Scientist: The target is a DUF6916 domain-containing protein from Sphingomonas, and its partner is a 77-residue minibinder.

Target sequence: MTDTQPLPRQIKIEEFLPLVDKTFEVHCDPRNVHLTLIKAIPGRQRAFDDRPPFTLIFHSTPDILLVDGLYVMKSAGFGPDSIFIAPTVAAPGAAPGYYYQAVFN

Starting binder: SRLRPSGSELLQALWYIINRPPDVSPSMVESLARRYSADEILSAMLSLLEKNRDRFSPEEFERKRRGIIDFYRRYLA

Predicted complex (target, then binder):
């Protein structure tokens, strides 16, 4: 039980497109927080890869700082599912707070 | 205040890598490599797969074992 986990499902960009500008609940220690999905960006198609790659950009208010990691996240119609996010550089002129990317290769 | 994933992040990340190699991101690998040695990661992945041998056919198990070796060579060695 403790060493056995459900097999991860394949996650596609189409699941996120309707959720741009919506909040995601992120399961964290010591408390759950919310991030806003601000972009879902299609990447370049790789040879042999059936799922097109994509990148998600999330934003948090300045009081919320996450270390990189695999977080359980959910929103209306999405999850709970595990998404790996890591801090990224804010775009010029971006709103205050922290920015995170999830890269699906 | 810094926040981190709830639960066992290492085992969850390794299980993700074992079962979804095409989805592995460079930033996930970099995060693991900052915290664990390449040999620790390899040993943990092989042990985790072995503990779950009964969930896979012999052919599927061998494919996953080879995938772990390929991941190590590509990203950690």

What does the site look like?

Colleague: It combines strands and loops. The binder's N-terminal loop lies along target Leu65 to Tyr71, its first helix meets the target's N-terminal stretch, and its second helix faces target Phe84 and Asp68. All structures here are computed rather than measured, as is every gain, loss or tie in binding. Each variant is compared with the parent, the best design so far.

Scientist: What does histidine in place of Asp23, in a binder loop, do?

Colleague: Predicted binding is about the same. The aspartate forms a salt bridge with target Arg51, whereas histidine only grazes target Asn105. That bridge seems dispensable here, and the parent stays.

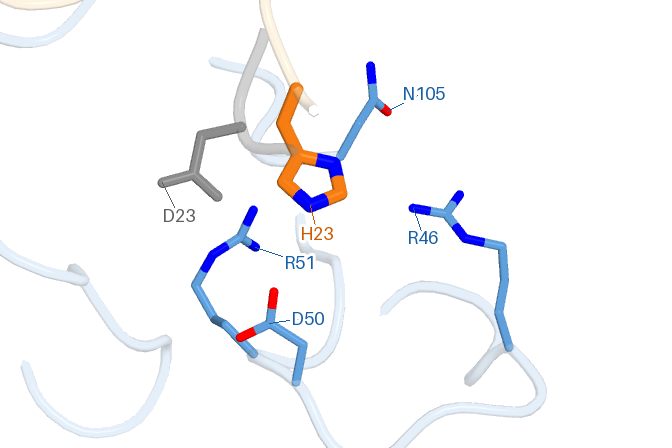
Histidine (orange) in place of Asp23 (gray), with target residues in blue, including Arg51 and Asn105. The close-ups each come from a single predicted structure, whose polar contacts are dashed; the text follows the consensus of the predictions, so the two can differ.

Scientist: And arginine in place of Met28, in the binder's second helix?

Colleague: It is disfavored by the calculation. Methionine rests against target Phe84, while the arginine variant has no reliable pose. A bulky, charged group may fit this nonpolar spot poorly, but that is an inference.

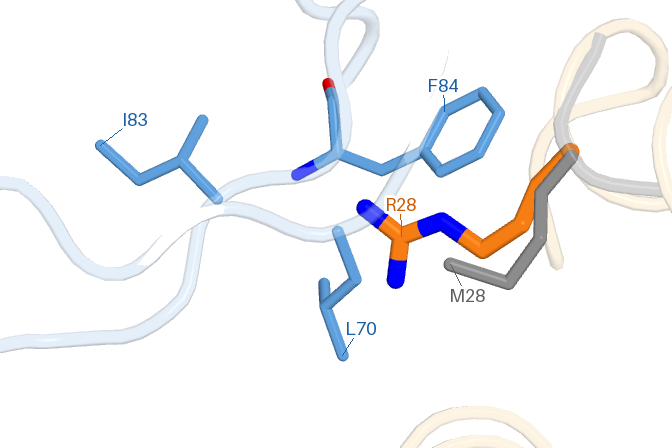
Arginine in place of Met28, laid onto the parent's pose near target Leu70 and Phe84.

Scientist: Valine in place of Ser25, just before that helix?

Colleague: Affinity is expected to hold steady. Serine touches target Val103, and valine reaches Phe84 too. However, binder Ser31 loses its contacts with target Asp68 and Phe84, perhaps offsetting the gain. Serine stays.

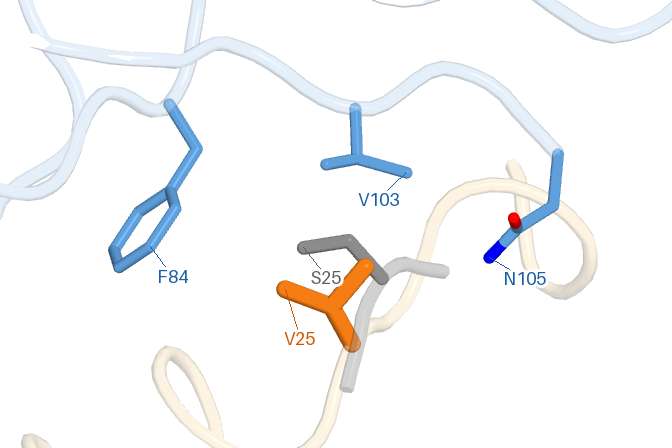
Valine in place of Ser25, with target Phe84, Val103 and Asn105.

Scientist: How about glutamine in place of Leu3, in the binder's N-terminal loop?

Colleague: The two tie in silico, so leucine remains. It nestles among target Cys28, Pro30, Val33 and Leu66. Glutamine gives up Pro30 but hydrogen-bonds to the backbone of target Asp29 and Arg31. Both keep main-chain hydrogen bonds to target Leu65, Val67 and Tyr71, which may explain the tolerance.

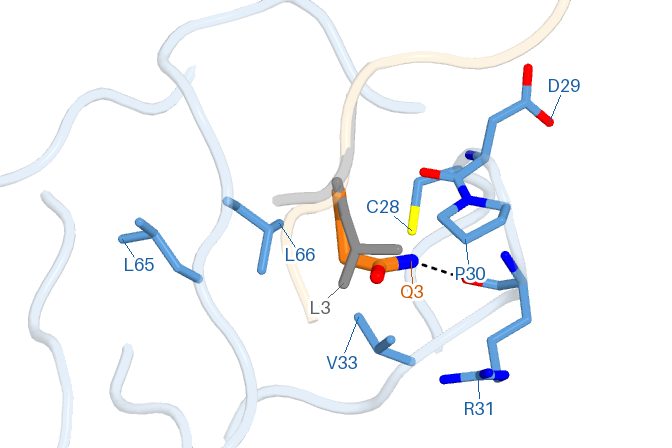
Glutamine in place of Leu3, among target Cys28, Pro30, Val33 and Leu66.

Scientist: Leucine in place of Ser27, in the second helix?

Colleague: Predicted binding is much stronger, and this becomes the parent. Serine hardly reaches target Phe84 and Ala86, but leucine settles against Phe84, Gln101 and Val103. It probably buries a largely nonpolar strand surface that serine leaves uncovered. Binder Tyr16 also gains packing and a hydrogen bond with target Ser82.

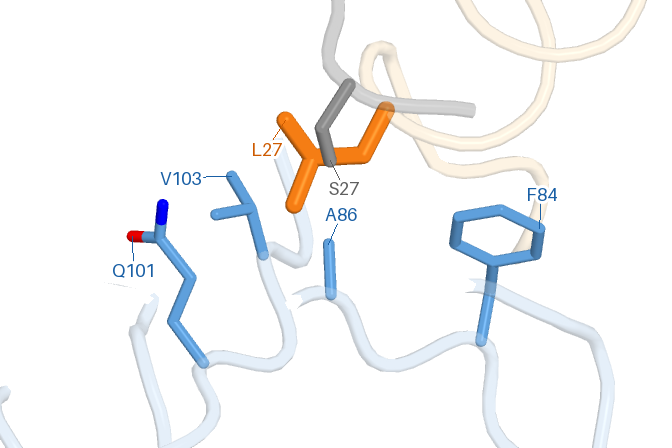
Leucine in place of Ser27, with target Phe84, Ala86, Gln101 and Val103.

Scientist: What about asparagine in place of Gln12, in the first helix, together with threonine in place of Ser25?

Colleague: The pair underperforms badly in silico and is dropped. Asparagine trades a faint contact with target Leu70 for a hydrogen bond to target Gln5. Threonine loses the hydrogen bond serine makes to the backbone of target Val103, and binder Tyr16 leaves target Ser82. Neither change can be blamed alone.

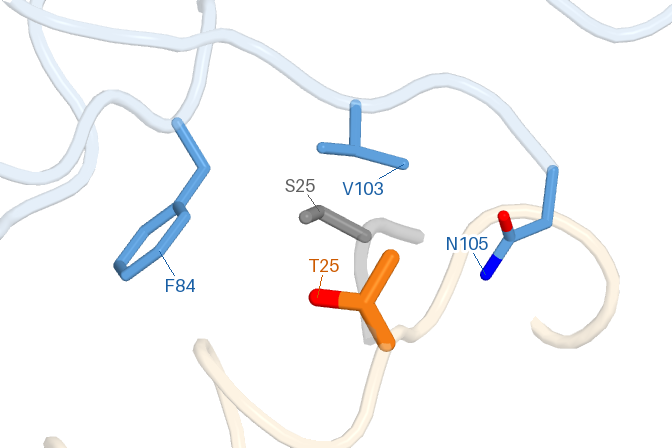
Threonine in place of Ser25, near target Phe84, Val103 and Asn105.

Scientist: Lysine in place of Arg35, in the second helix?

Colleague: On this parent, it is expected to reduce affinity sharply. Neither side chain has a lasting contact with the target, so nothing local explains it. Elsewhere, binder Tyr16 loses target Leu70 and Ser82, hinting at an indirect effect.

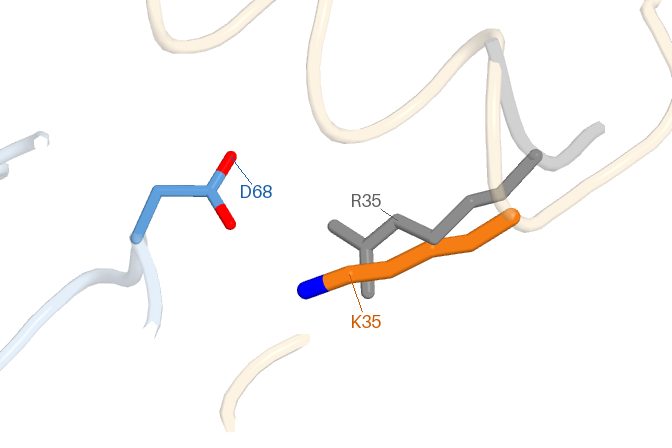
Lysine in place of Arg35, with target Asp68.

Scientist: Methionine in place of the binder's Leu27?

Colleague: The calculation strongly disfavors it. Methionine keeps target Phe84 but loses Gln101 and Val103. Being hydrophobic is apparently not enough: leucine's branched shape seems to cover this surface better than a flexible, unbranched chain.

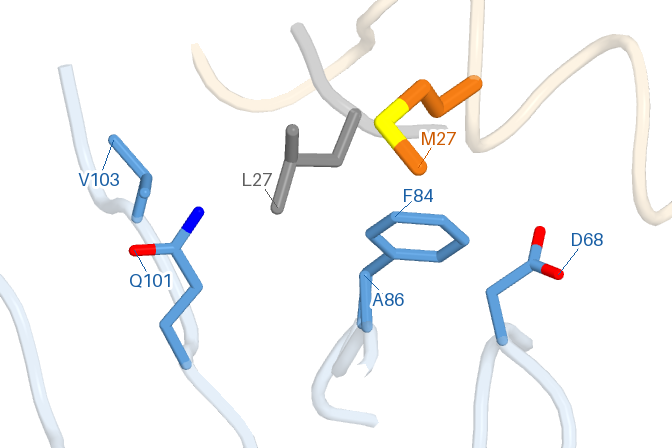
Methionine in place of Leu27, with target Phe84, Gln101 and Val103.

Scientist: Threonine in place of Tyr16, in the first helix?

Colleague: That is predicted to destabilize the complex greatly. Tyrosine lies against target Leu70 and Ser82 and hydrogen-bonds to the Ser82 backbone. Threonine merely brushes target Pro8, and is probably too short to replace the ring.

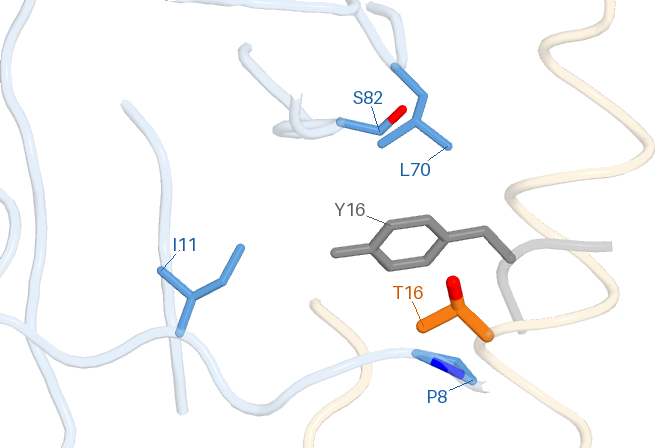
Threonine in place of Tyr16, with target Pro8, Leu70 and Ser82.

Scientist: Suppose we combine asparagine in place of Gln12 with leucine in place of Ala13, both in the first helix.

Colleague: Together they are expected to enhance affinity, and both enter the parent. Asparagine again bonds to target Gln5. Alanine scarcely meets target Leu70, whereas leucine contacts both Leu70 and Phe84, plausibly extending the hydrophobic interface. Binder Tyr16 loses its hydrogen bond to target Ser82 but keeps its packing. Neither change is tested alone, so the credit belongs to the pair.

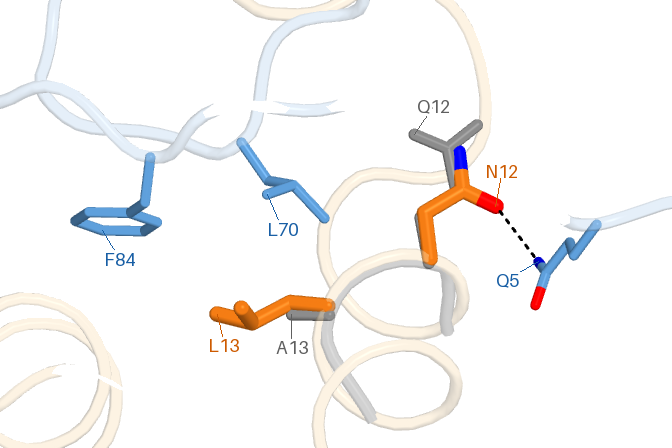
Asparagine in place of Gln12 and leucine in place of Ala13, with target Gln5, Leu70 and Phe84.

Scientist: Tryptophan in place of Arg4, with methionine in place of Arg20, both in binder loops?

Colleague: Predicted binding is weaker. Tryptophan keeps the main-chain bond to target Asp29 and adds packing there. Methionine stays against target Pro8 and Arg9, adds Gln10 and removes the positive charge beside Arg9, but forfeits a salt bridge with target Asp81. That loss may matter, though the two changes cannot be separated.

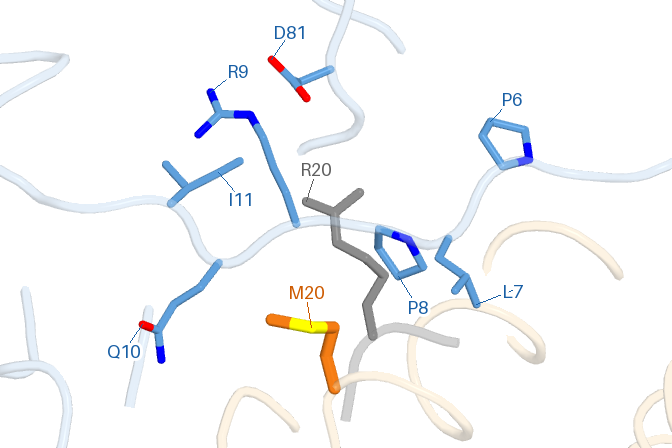
Methionine in place of Arg20, with target Pro8, Arg9, Gln10 and Asp81.

Scientist: Arginine in place of Leu3, plus serine in place of Tyr16?

Colleague: This variant is heavily disfavored by the calculation. Arginine preserves leucine's contacts and adds target Ile64 and a hydrogen bond to the backbone of target Arg31. Serine abandons target Leu70 and Ser82, just skimming Pro8. Given the threonine result, losing tyrosine is the likelier cause, though it is not isolated here.

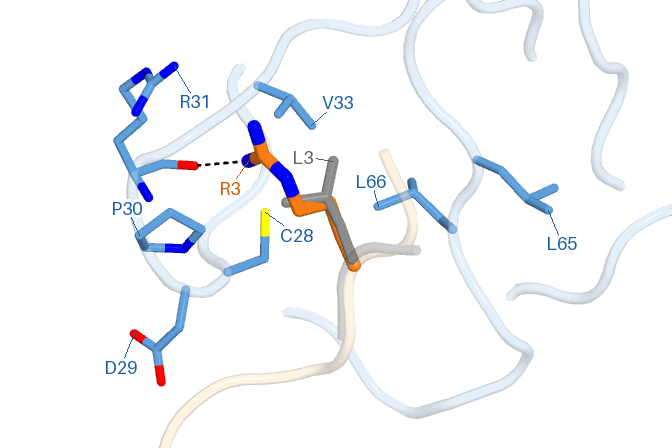
Arginine in place of Leu3, among target Cys28, Pro30, Arg31, Val33 and Leu66.

Scientist: What does lysine in place of Arg35 do on the current parent?

Colleague: Here it outperforms the parent in silico and is carried forward. Again neither residue steadily touches the target, so the contacts offer no explanation. The same change fares far worse before Asn12 and Leu13 join the binder, so it gives no general rule about lysine.

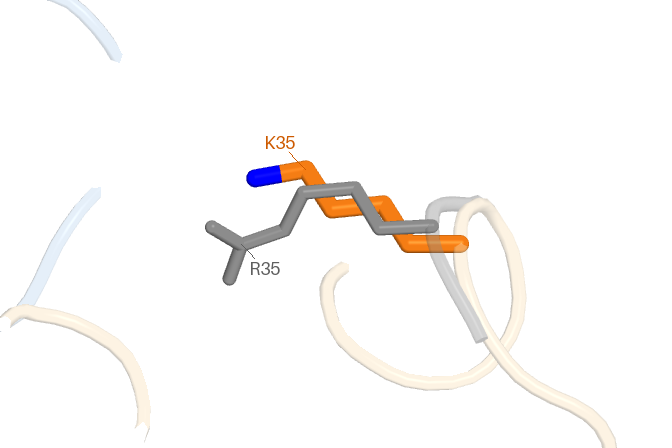
Lysine in place of Arg35, with no target residue close enough to be drawn.

Scientist: Glutamate in place of the binder's Leu27?

Colleague: Predicted binding is far weaker. Glutamate touches target Phe84 and Ala86 and hydrogen-bonds to Gln101, but loses Val103, and the binder shifts its pose. The new bond probably cannot repay the cost of putting a charge on a mostly nonpolar surface.

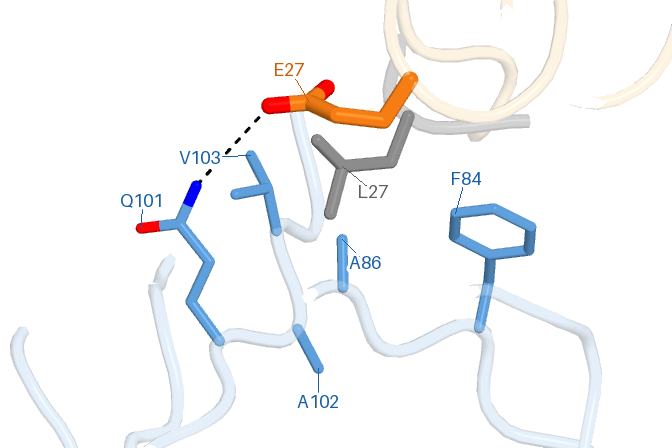
Glutamate in place of Leu27, with target Phe84, Ala86, Gln101 and Val103.

Scientist: Methionine in place of Arg2, in the binder's N-terminal loop?

Colleague: The calculation has no real preference, and arginine stays. Both lie across target Leu65 and Val67, suggesting that the long nonpolar stem matters more than the charged tip.

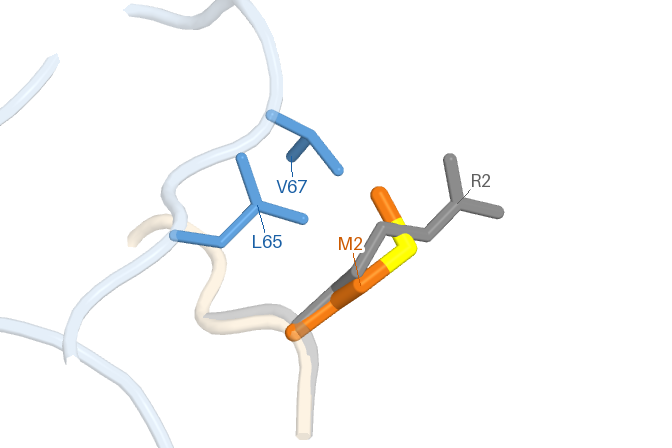
Methionine in place of Arg2, with target Leu65 and Val67.

Scientist: Asparagine in place of Ser1, at the binder's tip, along with threonine in place of Leu27?

Colleague: A large drop in affinity is expected. Asparagine, like serine, only grazes target Leu65. Threonine retains target Phe84 but loses Gln101 and Val103, as methionine does at this position. That makes threonine the likelier cause, although the changes come together.

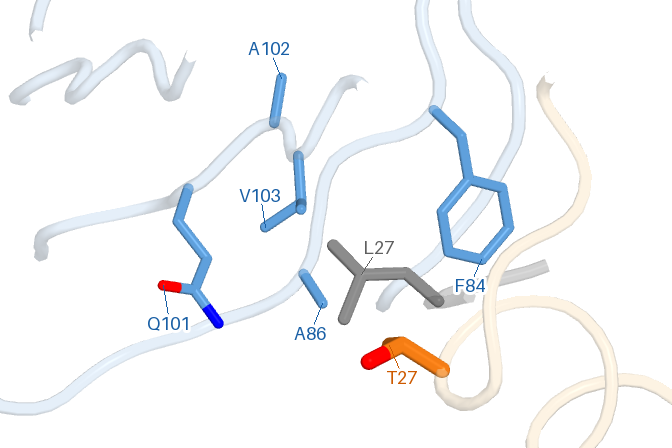
Threonine in place of Leu27, with target Phe84, Gln101 and Val103.

Scientist: Alanine in place of Glu59, in the binder's fourth helix?

Colleague: Predicted stability of the complex is essentially unchanged, so the parent stands. Glutamate touches target Met1, and alanine makes no lasting contact. This contact with the very end of the target chain appears to contribute little.

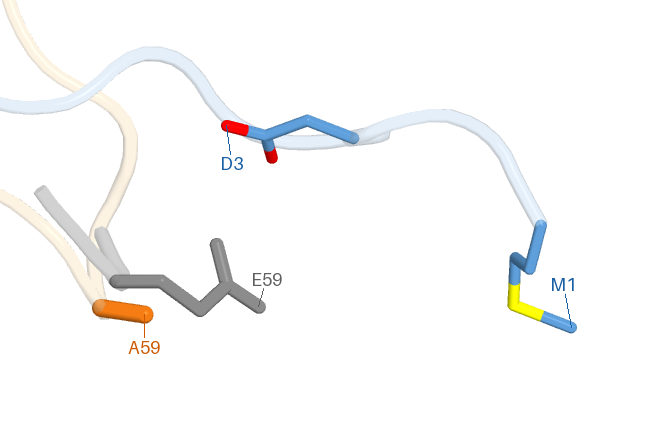
Alanine in place of Glu59, with target Met1 and Asp3.

Scientist: Leucine in place of the binder's Tyr16?

Colleague: It underperforms in silico. Leucine leans on target Pro8 instead of Leu70 and Ser82. As with threonine and serine, the replacement seems to lack the reach of the aromatic ring, even though this one is hydrophobic.

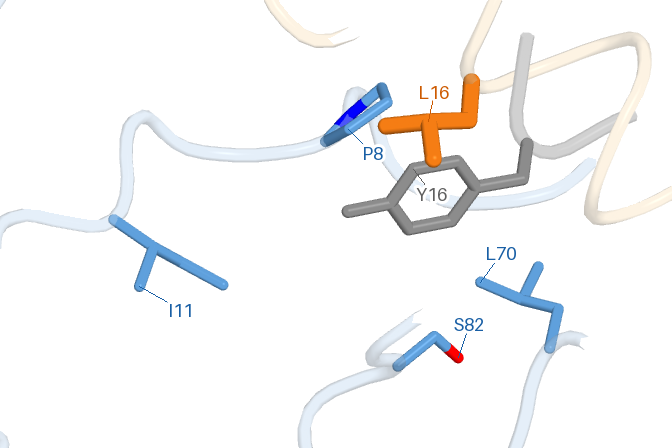
Leucine in place of Tyr16, with target Pro8, Leu70 and Ser82.

Scientist: Phenylalanine in place of the binder's Met28?

Colleague: It is predicted to destabilize the complex severely. Methionine lies against target Phe84, but the variant yields no trustworthy pose from which to read contacts. With arginine also disfavored, the spot may need a slim, flexible, uncharged side chain.

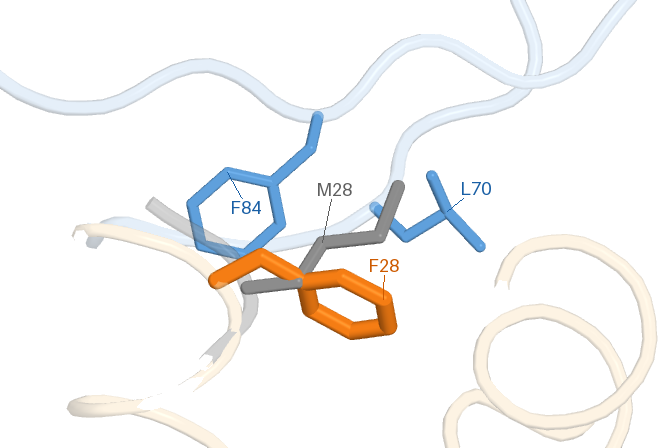
Phenylalanine in place of Met28, laid onto the parent's pose near target Leu70 and Phe84.

Scientist: Which design comes out best overall?

Colleague: The one with asparagine in place of Gln12, leucine in place of Ala13, leucine in place of Ser27 and lysine in place of Arg35. Its predicted binding is far stronger than the starting design's, and its interface is modelled with confidence.

Final binder: SRLRPSGSELLNLLWYIINRPPDVSPLMVESLARKYSADEILSAMLSLLEKNRDRFSPEEFERKRRGIIDFYRRYLA

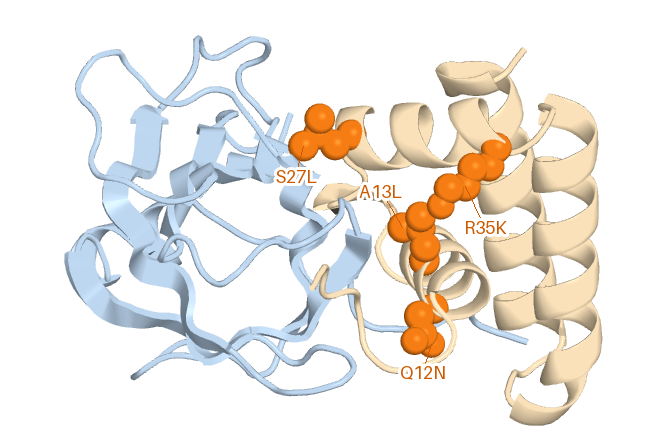
The final complex, with the target pale blue, the binder pale orange and side chains that differ from the start as orange spheres.

Scientist: So what does this target want from a binder?

Colleague: The predictions favor well-fitted hydrophobic cover of the strands around target Leu70, Phe84 and Val103. On the binder, that means leucine at 27 spanning target Phe84, Gln101 and Val103, tyrosine at 16 against Leu70 and Ser82, and methionine at 28 beside Phe84. Leucine at 13 adds to this cover and is favored in combination with asparagine at 12.

The binder's N-terminal loop holds target Leu65, Val67 and Asp29 through main-chain hydrogen bonds, and the calculation tolerates methionine at 2 or glutamine at 3. Salt bridges from binder Arg20, Asp23 and Arg34 to target Asp81, Arg51 and Asp68, respectively, also appear in the final model, though their individual worth is uncertain. The predictions argue against small, charged or unbranched side chains at 27, shorter nonaromatic ones at 16, and arginine or phenylalanine at 28.